# Nanobody variants against a Sinorhizobium BON domain-containing protein

The nanobody (VHH) described here covers a largely helical surface, bordered by loops, on a BON domain-containing protein from Sinorhizobium. The target sequence may represent a single domain of that protein. All structures and binding effects are computational predictions, with no experimental measurement behind them.

Target sequence: MILVTHDPSRQNCQGSDSASLIASVRCAIASEVPFDVTNLSYRVLGDSIVIEGNVVKRSDAELIHRIAEDIAGQGRVIMRVGGINH

Starting nanobody: QVQLQESGGGLVQPGGSLRLSCAASGSGFSIITRGWYRQAPGKQREQVATILRSGNAFYADSVKGRFTISRDNAKNTVYLQMNSLKPEDTAVYYCNALSMDSYGRVDRSWGQGTQVTVSS

Predicted starting complex, target first:
Amino acid sequence: MILVTHDPSRQNCQGSDSASLIASVRCAIASEVPFDVTNLSYRVLGDSIVIEGNVVKRSDAELIHRIAEDIAGQGRVIMRVGGINH
Amino acid sequence: QVQLQESGGGLVQPGGSLRLSCAASGSGFSIITRGWYRQAPGKQREQVATILRSGNAFYADSVKGRFTISRDNAKNTVYLQMNSLKPEDTAVYYCNALSMDSYGRVDRSWGQGTQVTVSS
Repeated sequence: MILVTHDPSRQNCQGSDSASLIASVRCAIASEVPFDVTNLSYRVLGDSIVIEGNVVKRSDAELIHRIAEDIAGQGRVIMRVGGINH
Repeated sequence: QVQLQESGGGLVQPGGSLRLSCAASGSGFSIITRGWYRQAPGKQREQVATILRSGNAFYADSVKGRFTISRDNAKNTVYLQMNSLKPEDTAVYYCNALSMDSYGRVDRSWGQGTQVTVSS
């Protein structure tokens, strides 16, 4: 049983089971980064999560990547992001 | 950078309990996530529990319902309460933290590891 807050903006920040992995990762990233990530897409590929889209800075992509690893597991995040500038 | 001090590992019988602690110190960064990983002999390191700045917690399926991660912000410390321990929980447990400095640089810090042994 995972203890979950009732904050509606983080409603999908539940469990780490395979059925909720995308929701957990999306929610963790949205709650922890200081920039807009609504343009990112998420899908499962085997035992990994793939995160696609565009970010402004390489450091933003790094933050997204490392947060996702804390949910999905080390080595289980595939980043397919590009930058508009920088 | 982030410095992590772990404690609480040891030898325990099956069905027993242990509480791990991880105190963070240092300045010039924001901690984004805190958590615990473990590595048993001959196995890959695996995520056990993660707590976000928001307070939301995530667990590996193998420990759900038995382990609880919590924090004390005043002491900058996270805890892992491990109940109903099984021999397969035997591993070196590593505290970790994901942090960001004022330039947006991200770093992951690890503790030295603490051995948890559940003897059958």

Residues are numbered sequentially along each chain, without an antibody numbering scheme. In the starting model, CDR2 lies against target A28 and E32, while CDR1 and CDR3 meet the helix bearing target L63, R66 and I67. Target D70 draws polar contacts from all three CDRs and the framework. Each variant is built on and compared with the current lead, initially the starting nanobody.

## 1. S54G/R108F

Under S54G/R108F, predicted affinity for the target falls sharply. In the starting design, CDR2 residue S54 hydrogen-bonds through its backbone to target E32, and CDR3 residue R108 forms a salt bridge with target D70 and a hydrogen bond to the backbone of target R66. The variant cannot be placed reliably on the target. Phenylalanine cannot replace arginine's polar contacts, and glycine may loosen CDR2, but the two effects are not separated. The starting design remains the lead.

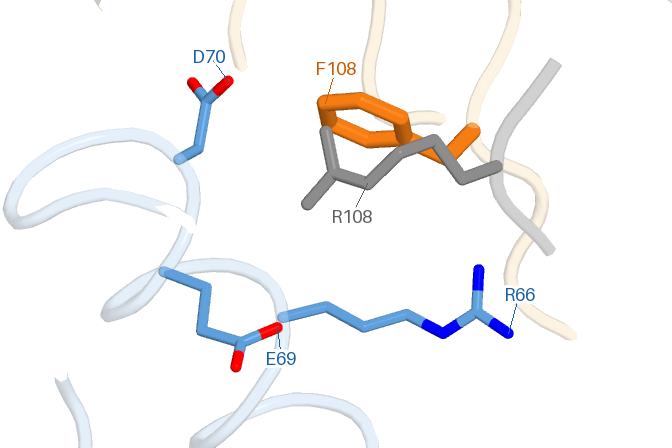
R108F beside target R66, E69 and D70, with the old side chain in gray, the new one in orange and target residues in blue. Each close-up shows one of several predicted models, with close polar atoms joined by dashes; the discussion ignores those that don't recur across predictions.

## 2. S54A

Next to the current lead, the S54A variant is predicted to bind the target better. Alanine keeps the backbone hydrogen bond to target E32, so the serine hydroxyl appears dispensable, and binder F58 stops packing against target Q14. These contacts do not explain the gain. S54A is carried forward.

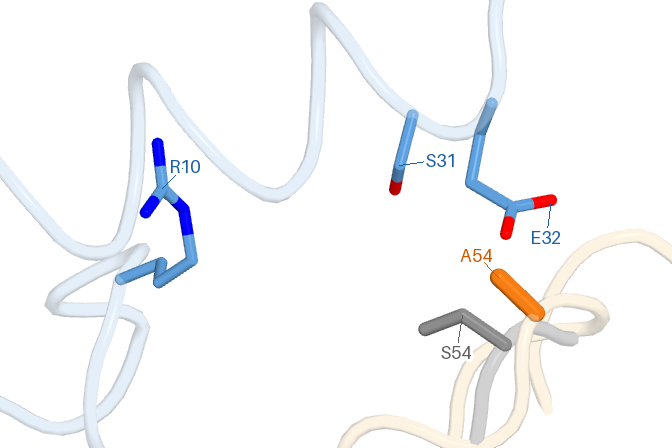
S54A with target R10, S31 and E32.

## 3. S30N/R53H

The S30N/R53H variant gains predicted affinity. CDR1 position 30 has no persistent target contact as either serine or asparagine. In CDR2, histidine gives up the arginine's salt bridge with target E32 and its hydrogen bond to that residue's backbone, while the bond from the binder's own backbone survives. The salt bridge thus seems unnecessary, although the source of the gain is unclear. Both mutations join the lead.

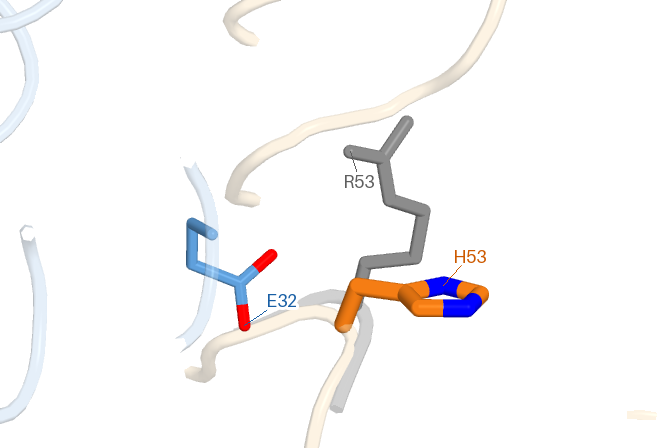
R53H with target E32.

## 4. A54K/N56F

Under A54K/N56F, computed affinity drops steeply. In the lead's CDR2, A54 makes its backbone hydrogen bond to target E32 and N56 rests against target C13. The variant shifts on the target, and neither new residue holds a stable contact. This stretch of the loop may lack room for larger side chains, though either mutation could be responsible. Neither is kept.

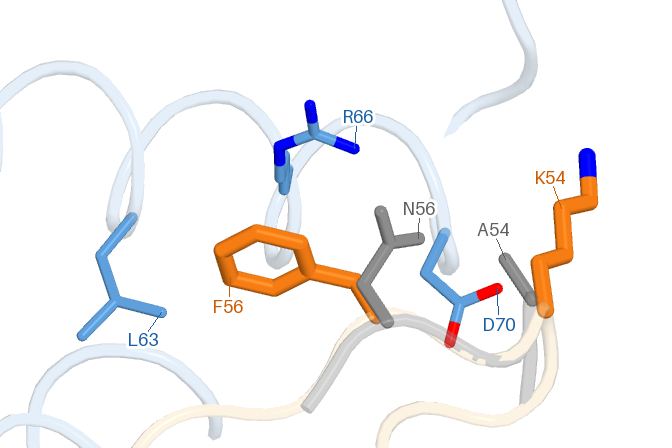
A54K/N56F with target L63, R66 and D70, the old binder overlaid on the new pose.

## 5. N56Y

Compared with the current lead, the N56Y variant binds worse in the model. Whereas asparagine touches target C13, tyrosine packs against target L63 and R66 in a different binding pose. Together with the preceding variant, this suggests that an aromatic ring at position 56 suits the original orientation poorly. N56 stays.

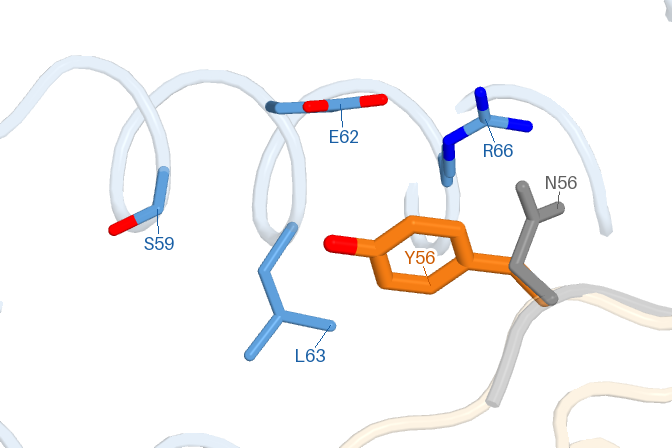
N56Y with target S59, E62, L63 and R66, the old binder overlaid on the new pose.

## 6. M100R

The M100R variant roughly keeps its predicted affinity. In CDR3, methionine lies against target P34, whereas arginine hydrogen-bonds to target S59, forms a salt bridge with target D60 and packs against target L63. The new interactions may only offset the lost packing and the cost of drawing a charged group out of water. The lead is unchanged.

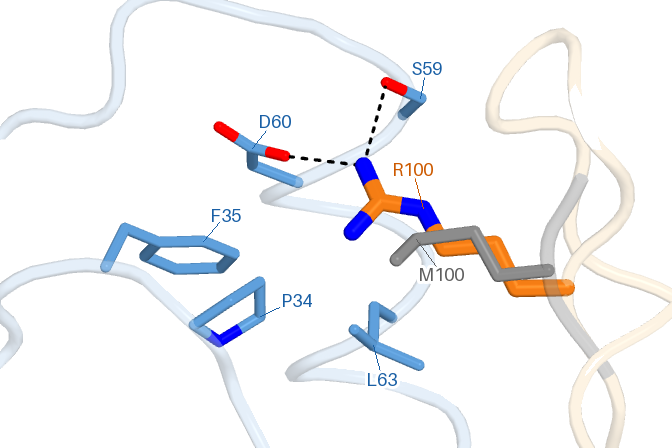
M100R with target P34, F35, S59, D60 and L63.

## 7. T33G/T50R

With T33G/T50R, affinity is expected to fall substantially. Both threonines engage target D70 in the lead: T33 in CDR1 hydrogen-bonds to it, and T50 in CDR2 packs against it and bonds to its backbone. No dependable binding pose emerges for the variant. Glycine removes a hydroxyl partner for the aspartate, and arginine, despite its complementary charge, may be too long for this site. Their separate effects are unknown, and both are discarded.

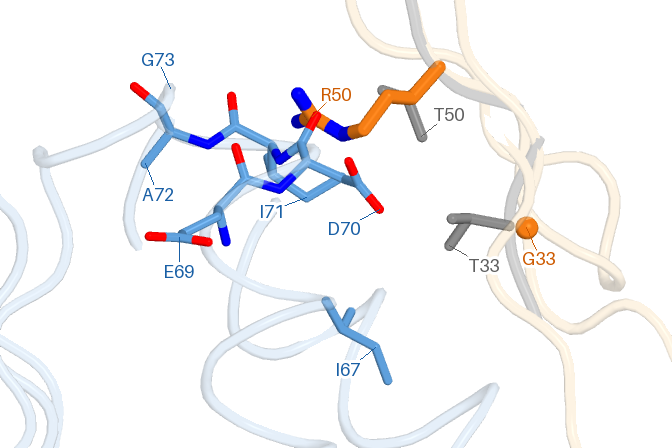
T33G/T50R with target I67 and E69 through G73, the variant overlaid on the earlier design's pose.

## 8. L52F/A54E

Relative to the current lead, the L52F/A54E variant is predicted to bind far worse. In the lead's CDR2, L52 packs against target A28 and E32, and the A54 backbone bonds to that same glutamate. The variant's position on the target is uncertain. Phenylalanine may crowd the helix, the new glutamate may be repelled by target E32, or both. The lead keeps L52 and A54.

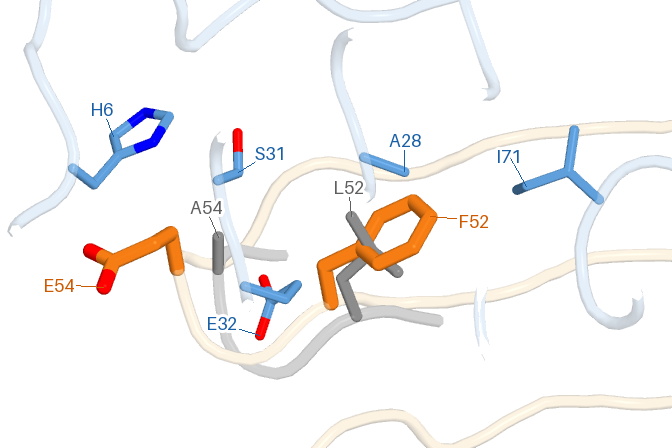
L52F/A54E with target H6, A28, S31, E32 and I71.

## 9. I32F/T50V

The I32F/T50V variant gains affinity in the prediction. In CDR1, isoleucine touches target E32, L63 and I67, whereas phenylalanine packs on target L63 alone. Valine, similar in shape to threonine, still rests against target D70 but cannot hydrogen-bond to its backbone.

The pose shifts: binder Y37 loses its hydrogen bond to target D70, while binder L98 gains contact with target L63 and binder M100 with target S59. Better nonpolar packing around target L63 may outweigh the lost bonds, but neither mutation can be credited individually. This variant becomes the lead.

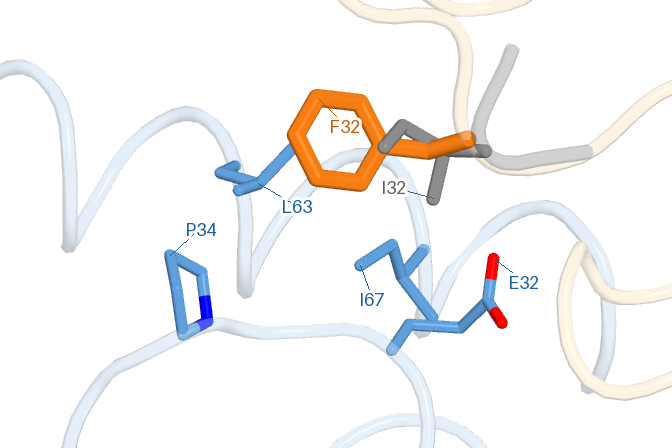
I32F with target E32, P34, L63 and I67.

## 10. F58V

Under F58V, modelled affinity goes down. The phenylalanine at the end of CDR2 packs against target C13 and I71, while valine only grazes these residues and target Q14. The shorter side chain probably cannot span this largely nonpolar patch. F58 is retained.

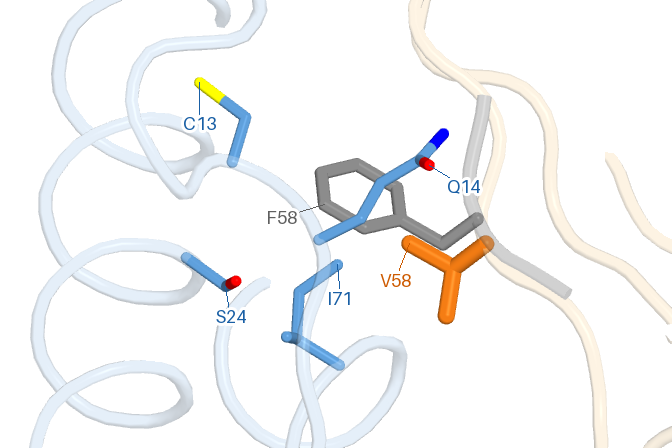
F58V with target C13, Q14, S24 and I71.

## 11. L52Y/F58I

Against the current lead, the L52Y/F58I variant is predicted to bind much more weakly. Tyrosine at position 52 keeps contact with target A28 but exchanges target E32 for C13 and S31. Isoleucine at position 58 touches target C13 and Q14 and loses target I71.

As the pose shifts, binder T33, H53 and A54 form new contacts around target S31 and E32, while binder T33, V50 and framework residue Q47 all let go of target D70. The loss at that aspartate plausibly outweighs the new contacts. Neither mutation is isolated here, and neither is adopted.

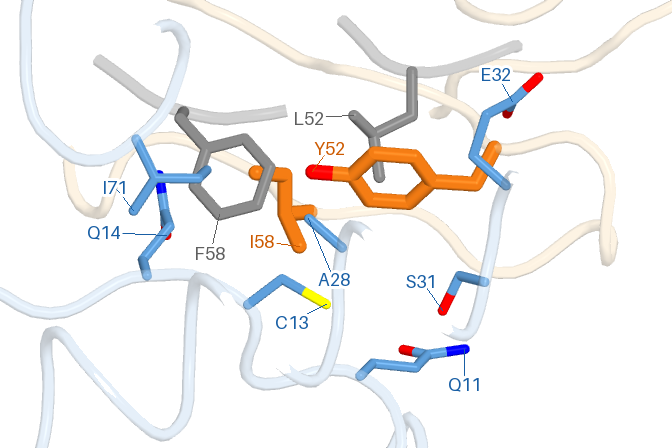
L52Y/F58I with target Q11, C13, Q14, A28, S31, E32 and I71.

## 12. F32Y/L98Q

The F32Y/L98Q variant loses much of its predicted affinity. In the lead, F32 in CDR1 and L98 in CDR3 both pack against target L63, and L98 also covers target R66 and I67. The variant yields no trustworthy complex. Each mutation adds a polar group to a mostly hydrophobic contact, where it may lack a hydrogen-bonding partner, so either could contribute. The lead stands.

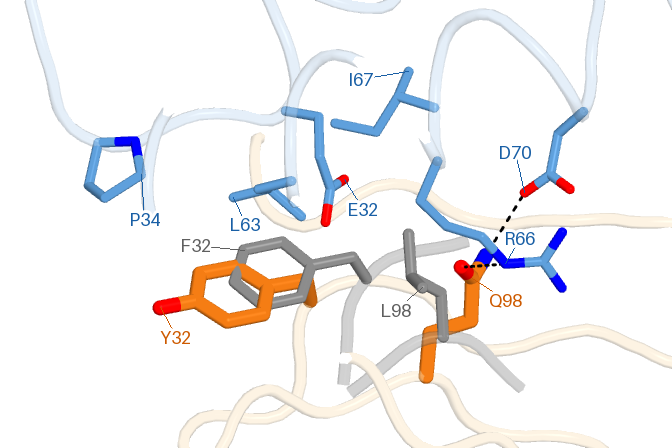
F32Y/L98Q with target E32, P34, L63, R66, I67 and D70.

## 13. R34M/M100R

Under R34M/M100R, predicted affinity goes up. CDR1 position 34 makes no lasting target contact before or after. At position 100, methionine's packing against target S59 and L63 gives way to a hydrogen bond with target S59 and a salt bridge with target D60. The backbone of binder G104 also gains a hydrogen bond to target S59.

M100R alone was about neutral in variant 6, before I32F/T50V shifted the pose. The gain could therefore reflect the new background, an indirect effect of R34M, or the two mutations together. Both are carried forward.

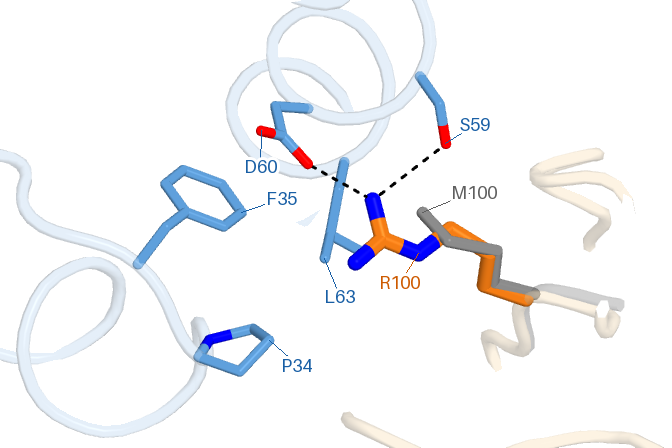
M100R with target P34, F35, S59, D60 and L63.

## 14. L52N/V106E

Next to the current lead, the L52N/V106E variant binds far worse in the computation. In the lead, L52 covers target A28 and E32, and V106 in CDR3 covers target E62 and L63. The model finds no convincing placement for the variant. Asparagine weakens a nonpolar contact and glutamate brings a like charge toward target E62, so either is a plausible cause. Both are dropped.

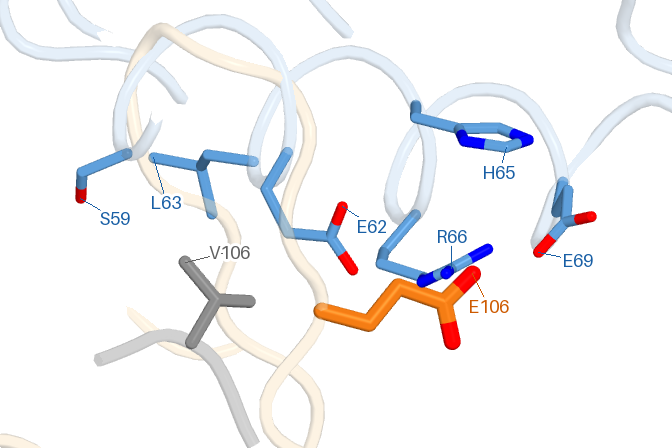
V106E with target S59, E62, L63, H65, R66 and E69, the variant overlaid on the earlier design's pose.

## 15. L98F

The L98F variant suffers a large loss of predicted affinity. Leucine sits against target L63, R66 and I67, but with phenylalanine the binding mode is unresolved. Because the side chain remains hydrophobic, the likely problem is shape: a broad, rigid ring may not fit where the branched leucine does. L98 is kept.

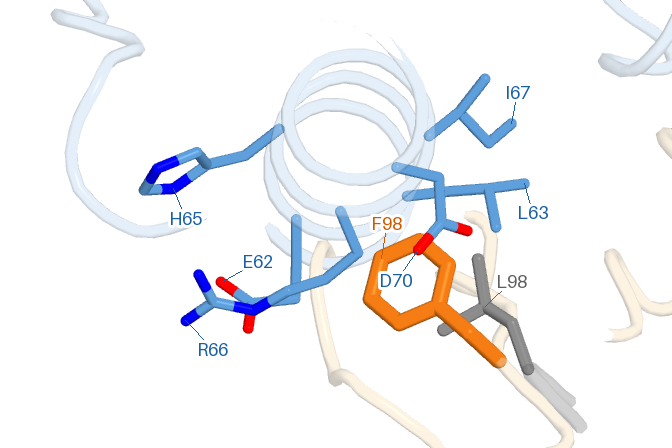
L98F with target E62, L63, H65, R66, I67 and D70, the variant overlaid on the earlier design's pose.

## 16. L98Y

Under L98Y, expected affinity falls markedly. Tyrosine replaces the leucine that packs on target L63, R66 and I67, and again no reliable pose results. It adds a polar hydroxyl to the bulk of phenylalanine. With L98F and the L98Q-containing variant, this suggests that the site favors both the shape and the nonpolar character of leucine. The lead is unchanged.

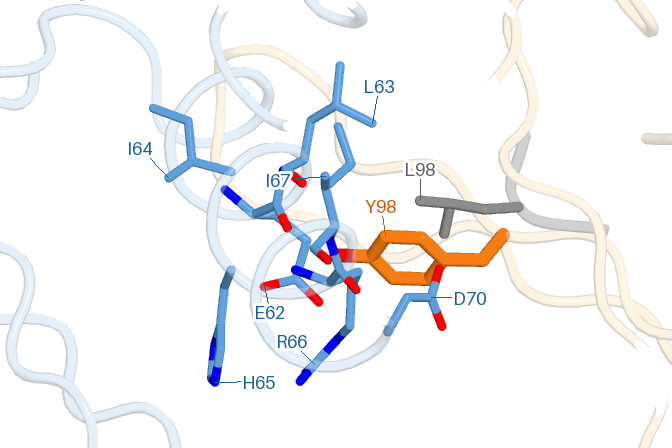
L98Y with target E62 through I67 and D70, the variant overlaid on the earlier design's pose.

## The final design and what the target favors

The best design overall is variant 13, which carries S30N/I32F/R34M/T50V/R53H/S54A/M100R. It is predicted to bind far better than the starting nanobody, and its interface is modelled with confidence.

Final nanobody: QVQLQESGGGLVQPGGSLRLSCAASGSGFNIFTMGWYRQAPGKQREQVAVILHAGNAFYADSVKGRFTISRDNAKNTVYLQMNSLKPEDTAVYYCNALSRDSYGRVDRSWGQGTQVTVSS

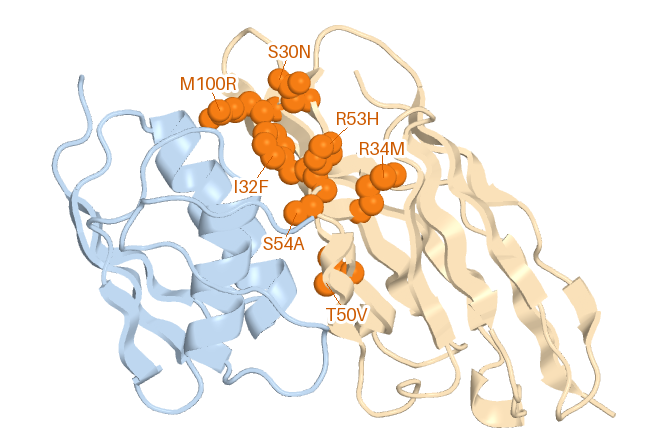
The final complex, with the target in pale blue, the binder in pale orange and side chains that differ from the start as orange spheres.

The predictions favor well-fitted nonpolar packing around target L63 and I67, supplied by binder F32, L98 and V106. Leucine at position 98 has the clearest support, since either aromatic replacement alone causes a large predicted loss. Beside this patch, the favored design surrounds target D70 with hydrogen bonds from binder T33 and Q47, a salt bridge from R108 and packing from V50. Arginine at position 100 suits target S59 and D60, although no independent benefit is established.

In CDR2, the predictions favor leucine at position 52 against target A28 and E32, and phenylalanine at position 58 against target I71. Target E32 is served by backbone hydrogen bonds from binder H53 and A54, with no apparent need for a salt bridge, and alanine is preferred to serine at position 54.

Single mutations argue against aromatic rings at binder position 98, tyrosine at 56 and a small side chain at 58. Paired mutations give more tentative warnings against replacing L52, adding polar groups to the hydrophobic patch, placing acidic side chains near target E32 or E62, and removing binder T33 or R108 from around target D70.